# Mutating a minibinder against a putative sulfoacetate-CoA ligase

The target is a putative sulfoacetate-CoA ligase from Betaproteobacteria, or possibly one domain of it.

Target sequence: MGLTETAAPVFTNPLERSARKLGSPGRAFGNQARVIDPDSGVEQAVGVAGEIVVRGENVMAAYYKAPAESARAFTADGWLRTGDLGYRDEQGFYFITGRLKELIIKGGENIAPREIDEVLLAHPAVLEAAAFAIPDPLYGQEIAAGVVLKPGEVGEDLIAFCRHHLGRFKTPARILLLEELPKGPSGKVQRLRLPNLIAQDR

Starting binder: MKKMNVEEAVKKIEEAAERLKVSPRLRAAVRRTIKALREEMPDAEFEEVEVKKPKDLALFLDEIVYKYRSRRRRR

In silico complex, binder last:
């Protein structure tokens, strides 16, 4: 007798532009969403980054960009893994900070590349920045960054700037000064193409 | 400030890794770092630190790796 209808989108933004938050897909209305630690599955507190997972009958309709045979199915307790990293604020807005496969894992610590990007972008000489993982024999992975400088800038203090704001552990071991960052058709930076530039740079 | 020799640091690291039930990736980093420490820096000293979370352990390992790489650069 009862059919369950779930038509609400996973995330929705307020109608007013002034109520929207930059870099957020919105709040989870009508469906459930969580931020979890991708390894342990433990739900993260407000403001703590992790993997965004979602639940609801309309979830597959809102998230159908990949082939159905994908192994990125559900958690053991039925949450669809979005493959996105992010956090939730106290008002229930979600913020995407990266992709799970773009995560930097240094010494067993999960580092969101965007945390490093945002520090680099705060530097007055920096026009664009994208952090990414490179192999490392002791840590497993180490941090690198591609940086585009504003015209006329030299970026002499980028490492020191990062060390001051992030600490040594999260400071890139290598910074590549580039004329442009690799981007997809949408104009979104494609971090996974950056390691190829280190191999070419030698 | 109190200082630890290599074996005191190793003991602290190994006990913390077990107590905190650290991830396989952090445990592997612990193993690699201890090996490098014993083989290349048997005379090193470290300031005593509290290790309450896996992140504290990762940061202490970072201190060790930093010293290791600093020595290799100087030859």
């Amino acid at each position: 007798m009862g059919l369950t209808e779930t038509a609400a989108p996973v995330f929705t933004n307020p109608l007013e532009r002034s109520a929207r938050k930059l870099g957020s897909p919105g709040r989870a209305f009508g469906n459930q969403a969580r931020v979890i630690d991708p390894d342990s599955g433990v739900e993260q507190a407000v403001g703590v980054a992790g993997e965004i997972v979602v639940r609801g009958e309309n979830v597959m309709a809102a998230y159908y960009k990949a082939p159905a045979e994908s192994a990125r199915a559900f958690t053991a307790d039925g949450w669809l893994r979005t493959g996105d990293l992010g956090y939730r604020d106290e008002q229930g807005f979600y913020f995407i900070t990266g992709r799970l496969k773009e995560l930097i894992i240094k010494g067993g610590e999960n580092i969101a590349p965007r945390e490093i990007d945002e520090v680099l972008l705060a530097h007055p000489a920096v026009l664009e920045a994208a952090a990414f993982a490179i192999p490392d024999p002791l840590y497993g992975q180490e941090i690198a960054a591609g940086v585009v400088l504003k015209p006329g800038e030299v970026g002499e203090d980028l490492i020191a700037f990062c060390r001051h704001h992030l600490g040594r552990f999260k400071t890139p071991a290598r910074i590549l000064l580039l004329e442009e960052l690799p981007k997809g058709p949408s104009g979104k930076v494609q971090r996974l193409r950056l390691p190829n530039l280190i191999a070419q740079d030698r | 400030m109190k200082k630890m020799n290599v074996e005191e640091a190793v003991k602290k690291i190994e006990e913390a890794a077990e107590r905190l039930k650290v991830s396989p990736r952090l445990r592997a980093a612990v193993r690699r770092t201890i090996k490098a420490l014993r083989e290349e820096m048997p005379d090193a000293e470290f300031e005593e630190v509290e290790v309450k979370k896996p992140k504290d352990l990762a940061l202490f390992l970072d201190e060790i790796v930093y010293k290791y790489r600093s020595r290799r650069r100087r030859r």

All structures and binding outcomes here are predictions from computer models of the target and binder together, not measurements.

## The binding face of helix 3

The first candidate is Ala58→Gly, in binder helix 3, where the alanine rests against the target's Glu109 and Phe169. It is predicted to impair binding, and the model no longer places the binder reliably. Glycine removes the contacting methyl group and makes helices more flexible, and either effect could be responsible.

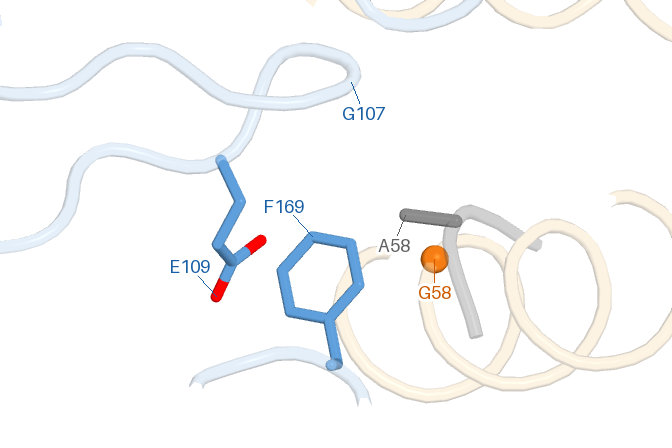
Ala58→Gly near target Gly107, Glu109 and Phe169, with the old side chain in gray, the new one in orange and target residues in blue. Only one of the repeated predictions is pictured each time, with dashes for its possible hydrogen bonds; only those that persist from model to model count as bonds in the text.

Val65→Leu changes a helix 3 residue that sits against the target's Leu138 and Tyr139. The result is a predicted loss, so the starting sequence remains the working design. The binder's placement is again uncertain. Both residues are hydrophobic, which suggests that leucine's length or shape is the problem.

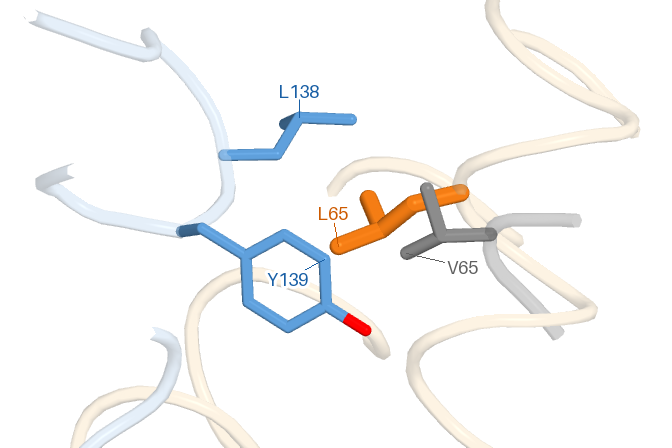
Val65→Leu beside target Leu138 and Tyr139.

## Side chains along helices 2 and 3

Arg25→Ser shortens a helix 2 side chain that lies against the target's Ile105. This is predicted to improve binding, and the candidate becomes the working design. Serine only grazes target Ile105 and Gly108, so the contacts do not explain the gain. Perhaps the bulky arginine is awkward to accommodate here.

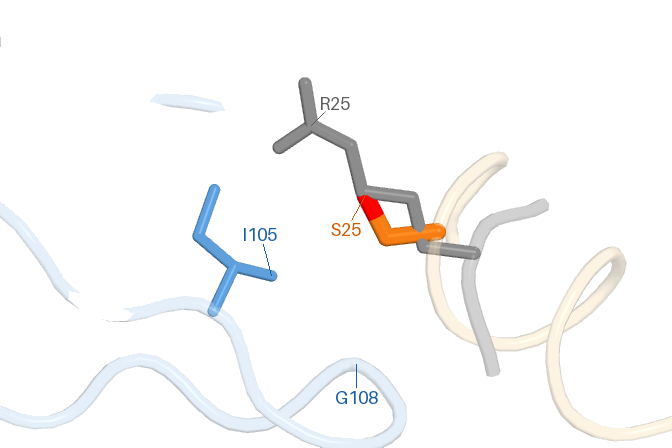
Arg25→Ser with target Ile105 and Gly108.

Next is Arg32→Tyr, also in helix 2. The arginine hydrogen-bonds to the backbone of target Pro137 and Leu138 and leans on Leu138. The swap is predicted to be severely damaging, and no dependable binding position emerges. Arginine can donate hydrogen bonds to several backbone carbonyls at once, which a rigid ring with one hydroxyl probably cannot reproduce.

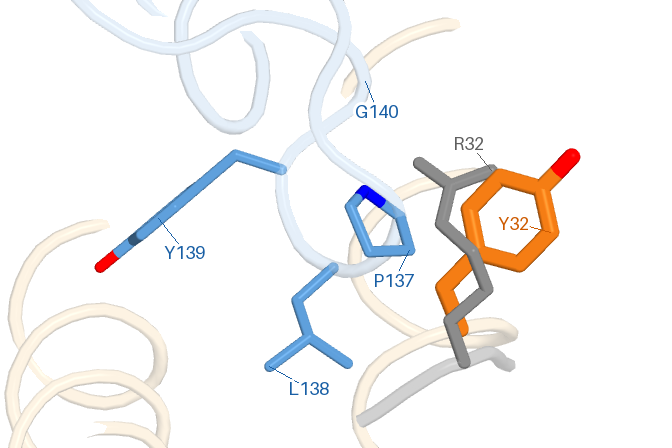
Arg32→Tyr beside target Pro137, Leu138, Tyr139 and Gly140.

Asp62→Gln + Val65→Leu alters two helix 3 residues. Asp62 forms a salt bridge with target Arg168, hydrogen-bonds to Tyr139 and touches Phe169, while Val65 meets Leu138 and Tyr139. The pair is predicted to be harmful.

Gln62 keeps only the Phe169 contact, and Leu65 keeps the valine's partners. Binder Lys55 gains a salt bridge to target Glu109, but binder Arg32 loses its bond to Pro137. Removing the negative charge may hurt, although Leu65 already gives a predicted loss alone, so the blame cannot be assigned.

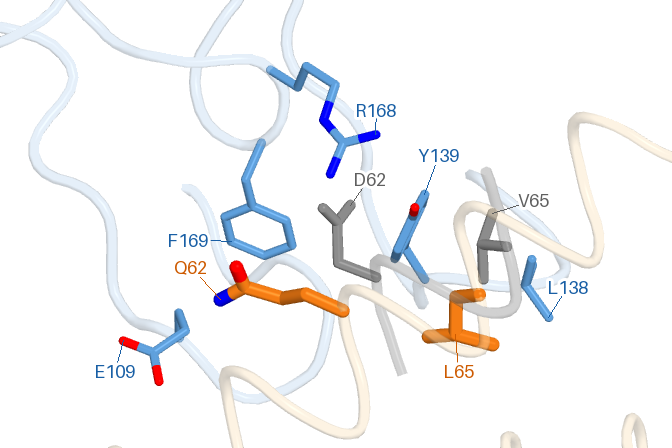
Asp62→Gln + Val65→Leu with target Glu109, Leu138, Tyr139, Arg168 and Phe169.

## Helix 2 against the target's loops

In Pro24→Phe + Arg32→Glu, the proline lightly brushes target Asp39, and the arginine bonds to the backbone of target Pro137 and Leu138. A large loss is predicted, with no trustworthy pose to inspect. Glutamate cannot donate hydrogen bonds to carbonyls, which is a plausible cause, but the phenylalanine may contribute too.

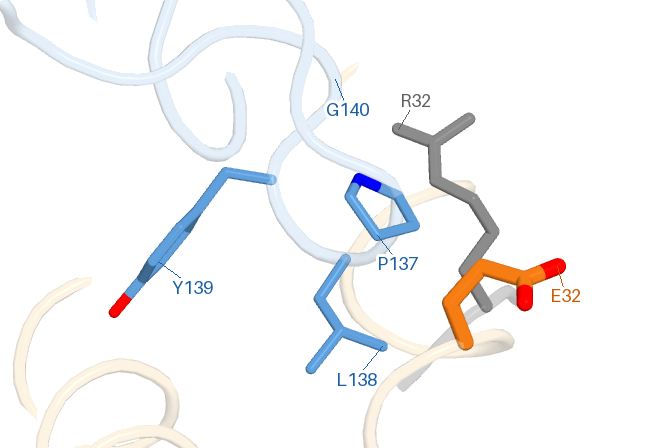
Arg32→Glu beside target Pro137, Leu138, Tyr139 and Gly140.

Thr33→Gln lengthens a residue that only just reaches the target's Leu138. It is predicted to be tolerated, with essentially no change, and is not carried forward. Gln33 hydrogen-bonds to the Leu138 backbone, while binder Arg32 loses its bonds to that loop. It looks as though one donor simply takes over from another.

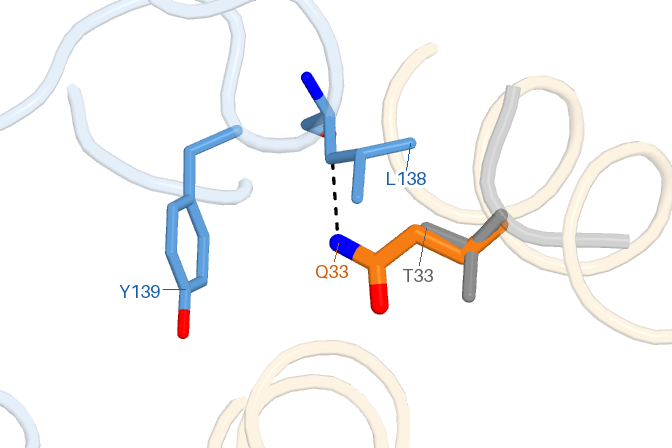
Thr33→Gln near target Leu138 and Tyr139.

Leu26→Ile replaces a side chain in marginal contact with target Gly107 and Gly108. Binding is predicted to be impaired, and the model cannot settle on a docking position. Isoleucine branches closer to the backbone, so it may fit less easily against this loop.

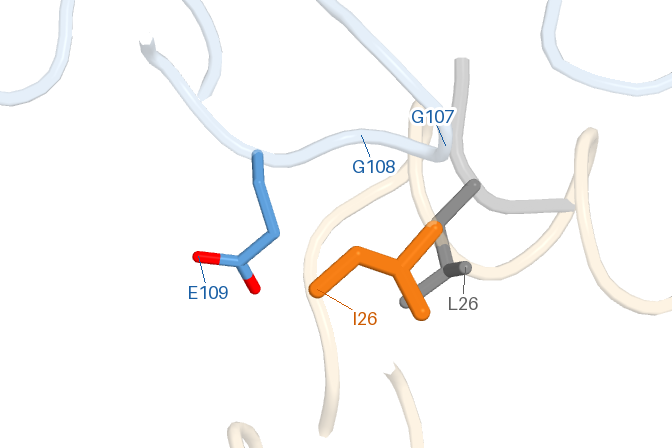
Leu26→Ile beside target Gly107, Gly108 and Glu109.

Leu26→Lys changes the same leucine at the edge of the target's glycine pair. This brings a predicted gain, and Lys26 joins Ser25 in the working design. The lysine lies along target Gly108 and forms a salt bridge with Glu109. Elsewhere, binder Ala36 now meets target Leu138, and binder Lys55 loses contact with Glu109. A slim, flexible chain ending in a positive charge probably suits this acidic spot better than either branched hydrophobic residue.

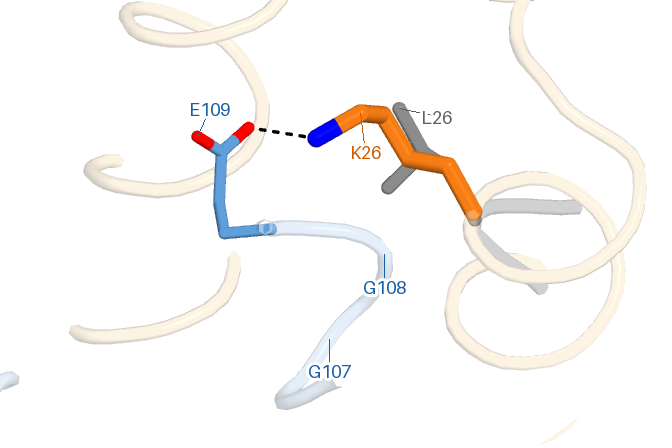
Leu26→Lys beside target Gly107, Gly108 and Glu109.

## The polar contacts of Asp62, Ser23 and Arg32

Asp62→Tyr replaces the aspartate that engages target Tyr139, Arg168 and Phe169. The mutation is predicted to be damaging. The ring rests on Arg168 and Phe169, but the salt bridge and hydrogen bond are gone, and binder Tyr66 loses contact with Arg168. As with Gln62, the side chain is neutral, which suggests that nonpolar contact is a poor substitute for a carboxylate here.

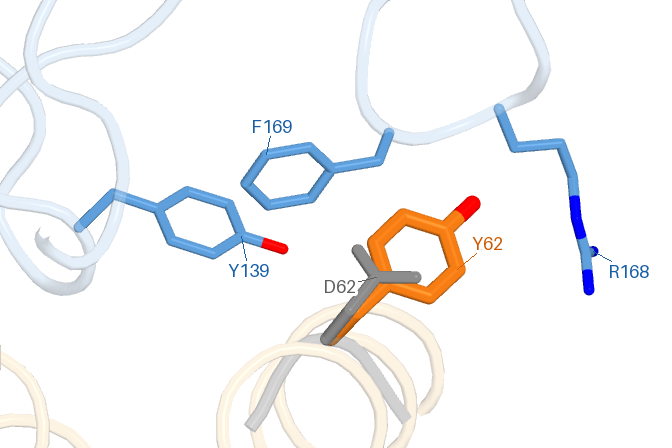
Asp62→Tyr with target Tyr139, Arg168 and Phe169.

Ser23→Tyr falls in the binder loop just before helix 2, where the serine nestles against target Asp39 and hydrogen-bonds to it. It is predicted to impair binding greatly. The tyrosine contacts target Asp37 instead, and the bond is lost. Its hydroxyl presumably sits too far from the backbone to do the serine's job.

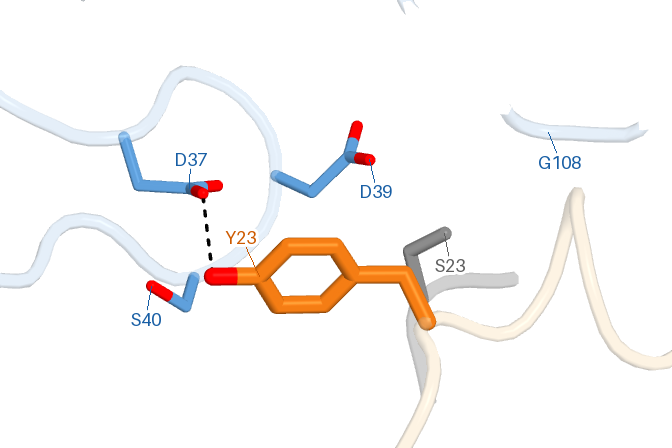
Ser23→Tyr near target Asp37, Asp39, Ser40 and Gly108.

Arg32→Val + Leu61→Lys changes the arginine bonded to the target's Pro137 and Leu138 backbone, along with a helix 3 leucine that skims target Tyr139. The combination is predicted to be very harmful, and the binder's position becomes unreliable. Lys61 is untested alone, but every candidate that replaces Arg32 shows a large predicted loss, so the missing arginine is a likely cause.

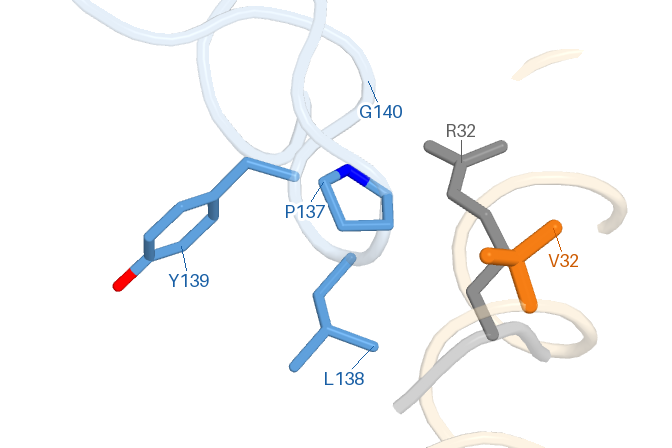
Arg32→Val, overlaid on the earlier design's pose, with target Pro137, Leu138, Tyr139 and Gly140.

## Helix 3 and the middle of helix 2

Arg69→Lys swaps a helix 3 residue that, in the working design, forms salt bridges with target Asp136 and Glu142. It is predicted to be harmless but no real help, so arginine stays. Lysine keeps the Asp136 bridge without the one to Glu142, suggesting that the latter adds little.

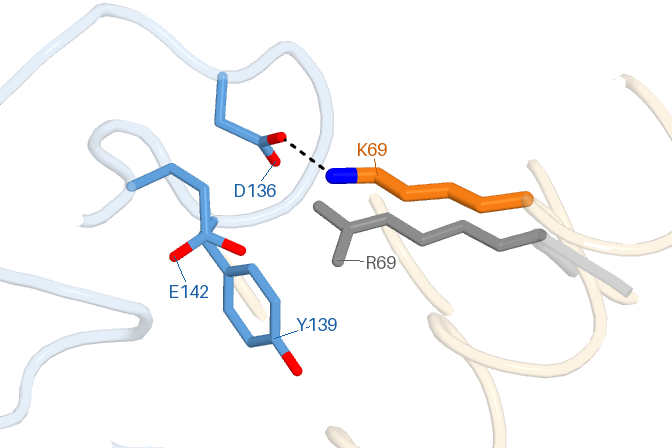
Arg69→Lys with target Asp136, Tyr139 and Glu142.

Ala58→Val enlarges the alanine, which by now touches only target Glu109. This is predicted to be advantageous, and Val58 enters the working design. Valine reaches both Glu109 and Phe169. Taken with the glycine result, this suggests a small space that rewards being filled with nonpolar atoms.

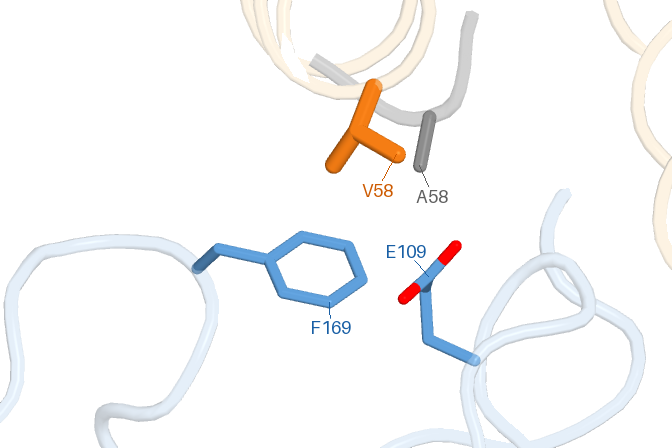
Ala58→Val beside target Glu109 and Phe169.

Glu63→Met + Tyr68→His changes a glutamate salt-bridged to target Arg168 and a tyrosine resting on target Leu138. The outcome is a predicted loss. Met63 hardly reaches Arg168, while His68 still meets Leu138. Binder Lys26 gains a hydrogen bond to the target's Gly108 backbone, and binder Arg69 loses close contact with Glu142. The missing salt bridge is a reasonable suspect, though neither mutation is tested separately.

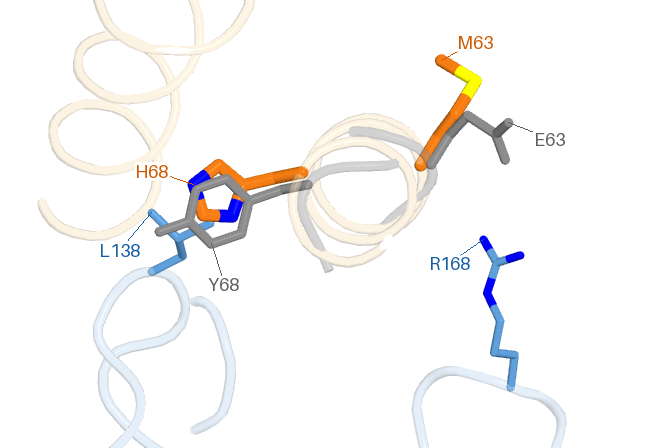
Glu63→Met + Tyr68→His with target Leu138 and Arg168.

Ala29→Phe + Met41→Asn combines a helix 2 position that touches target Gly107 with a loop position that has no consistent target contact. Together they are predicted to be helpful, and both are kept.

Phe29 spans target Gly107, Leu138 and Tyr139, while Asn41 makes no lasting contact either. Binder Lys26 adds a hydrogen bond to the Gly108 backbone and lies closer against Glu109. On the other hand, binder Arg69 lets go of Glu142, and binder Lys55 comes near the similarly charged target Lys170. The ring bridging two target loops is an attractive explanation, but a contribution from Asn41 cannot be excluded.

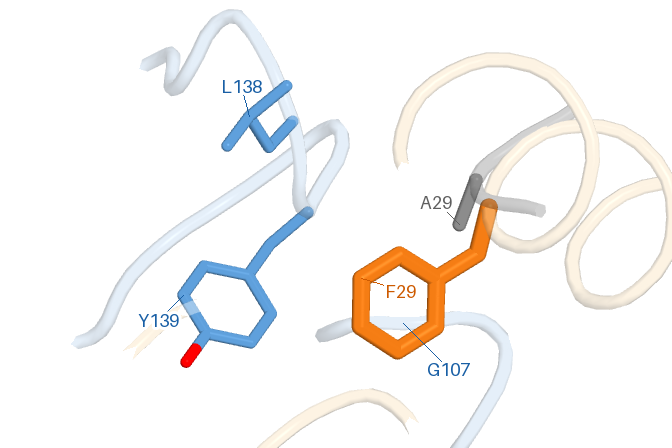
Ala29→Phe with target Gly107, Leu138 and Tyr139.

## The whole interface

The best design overall carries Arg25→Ser + Leu26→Lys + Ala29→Phe + Met41→Asn + Ala58→Val. It is predicted to bind far better than the starting design, and its interface is modelled with confidence.

Final binder: MKKMNVEEAVKKIEEAAERLKVSPSKRAFVRRTIKALREENPDAEFEEVEVKKPKDLVLFLDEIVYKYRSRRRRR

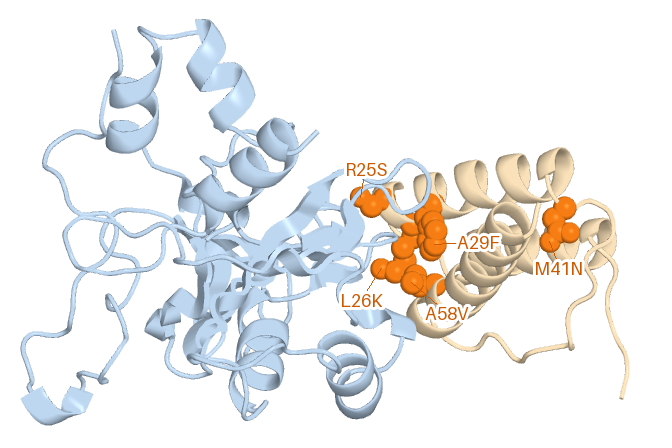
The final complex, with the target in pale blue, the binder in pale orange and the side chains that differ from the start as orange spheres.

Around helix 2, the predictions favor small polar side chains at binder positions 23 and 25, where both serines hydrogen-bond to target Asp39 in the final model. They favor lysine at 26, facing target Gly108 and Glu109, and arginine at 32, bonding to the Pro137 and Leu138 backbone. Phenylalanine at 29 fits between these target loops, though its support comes from a paired mutation.

Along helix 3, they favor compact hydrophobic residues, with binder Val58 against target Phe169 and binder Val65 against Leu138 and Tyr139. Binder Leu59, Tyr66 and Tyr68 add surrounding contacts. Target Arg168 appears to want acidic partners, clearly at binder position 62 and more tentatively at 63, while either arginine or lysine at 69 serves target Asp136.

The predictions argue most strongly against replacing binder Arg32 or putting a large ring at 23. They also disfavor isoleucine at 26, glycine at 58, a neutral residue at 62 and leucine at 65.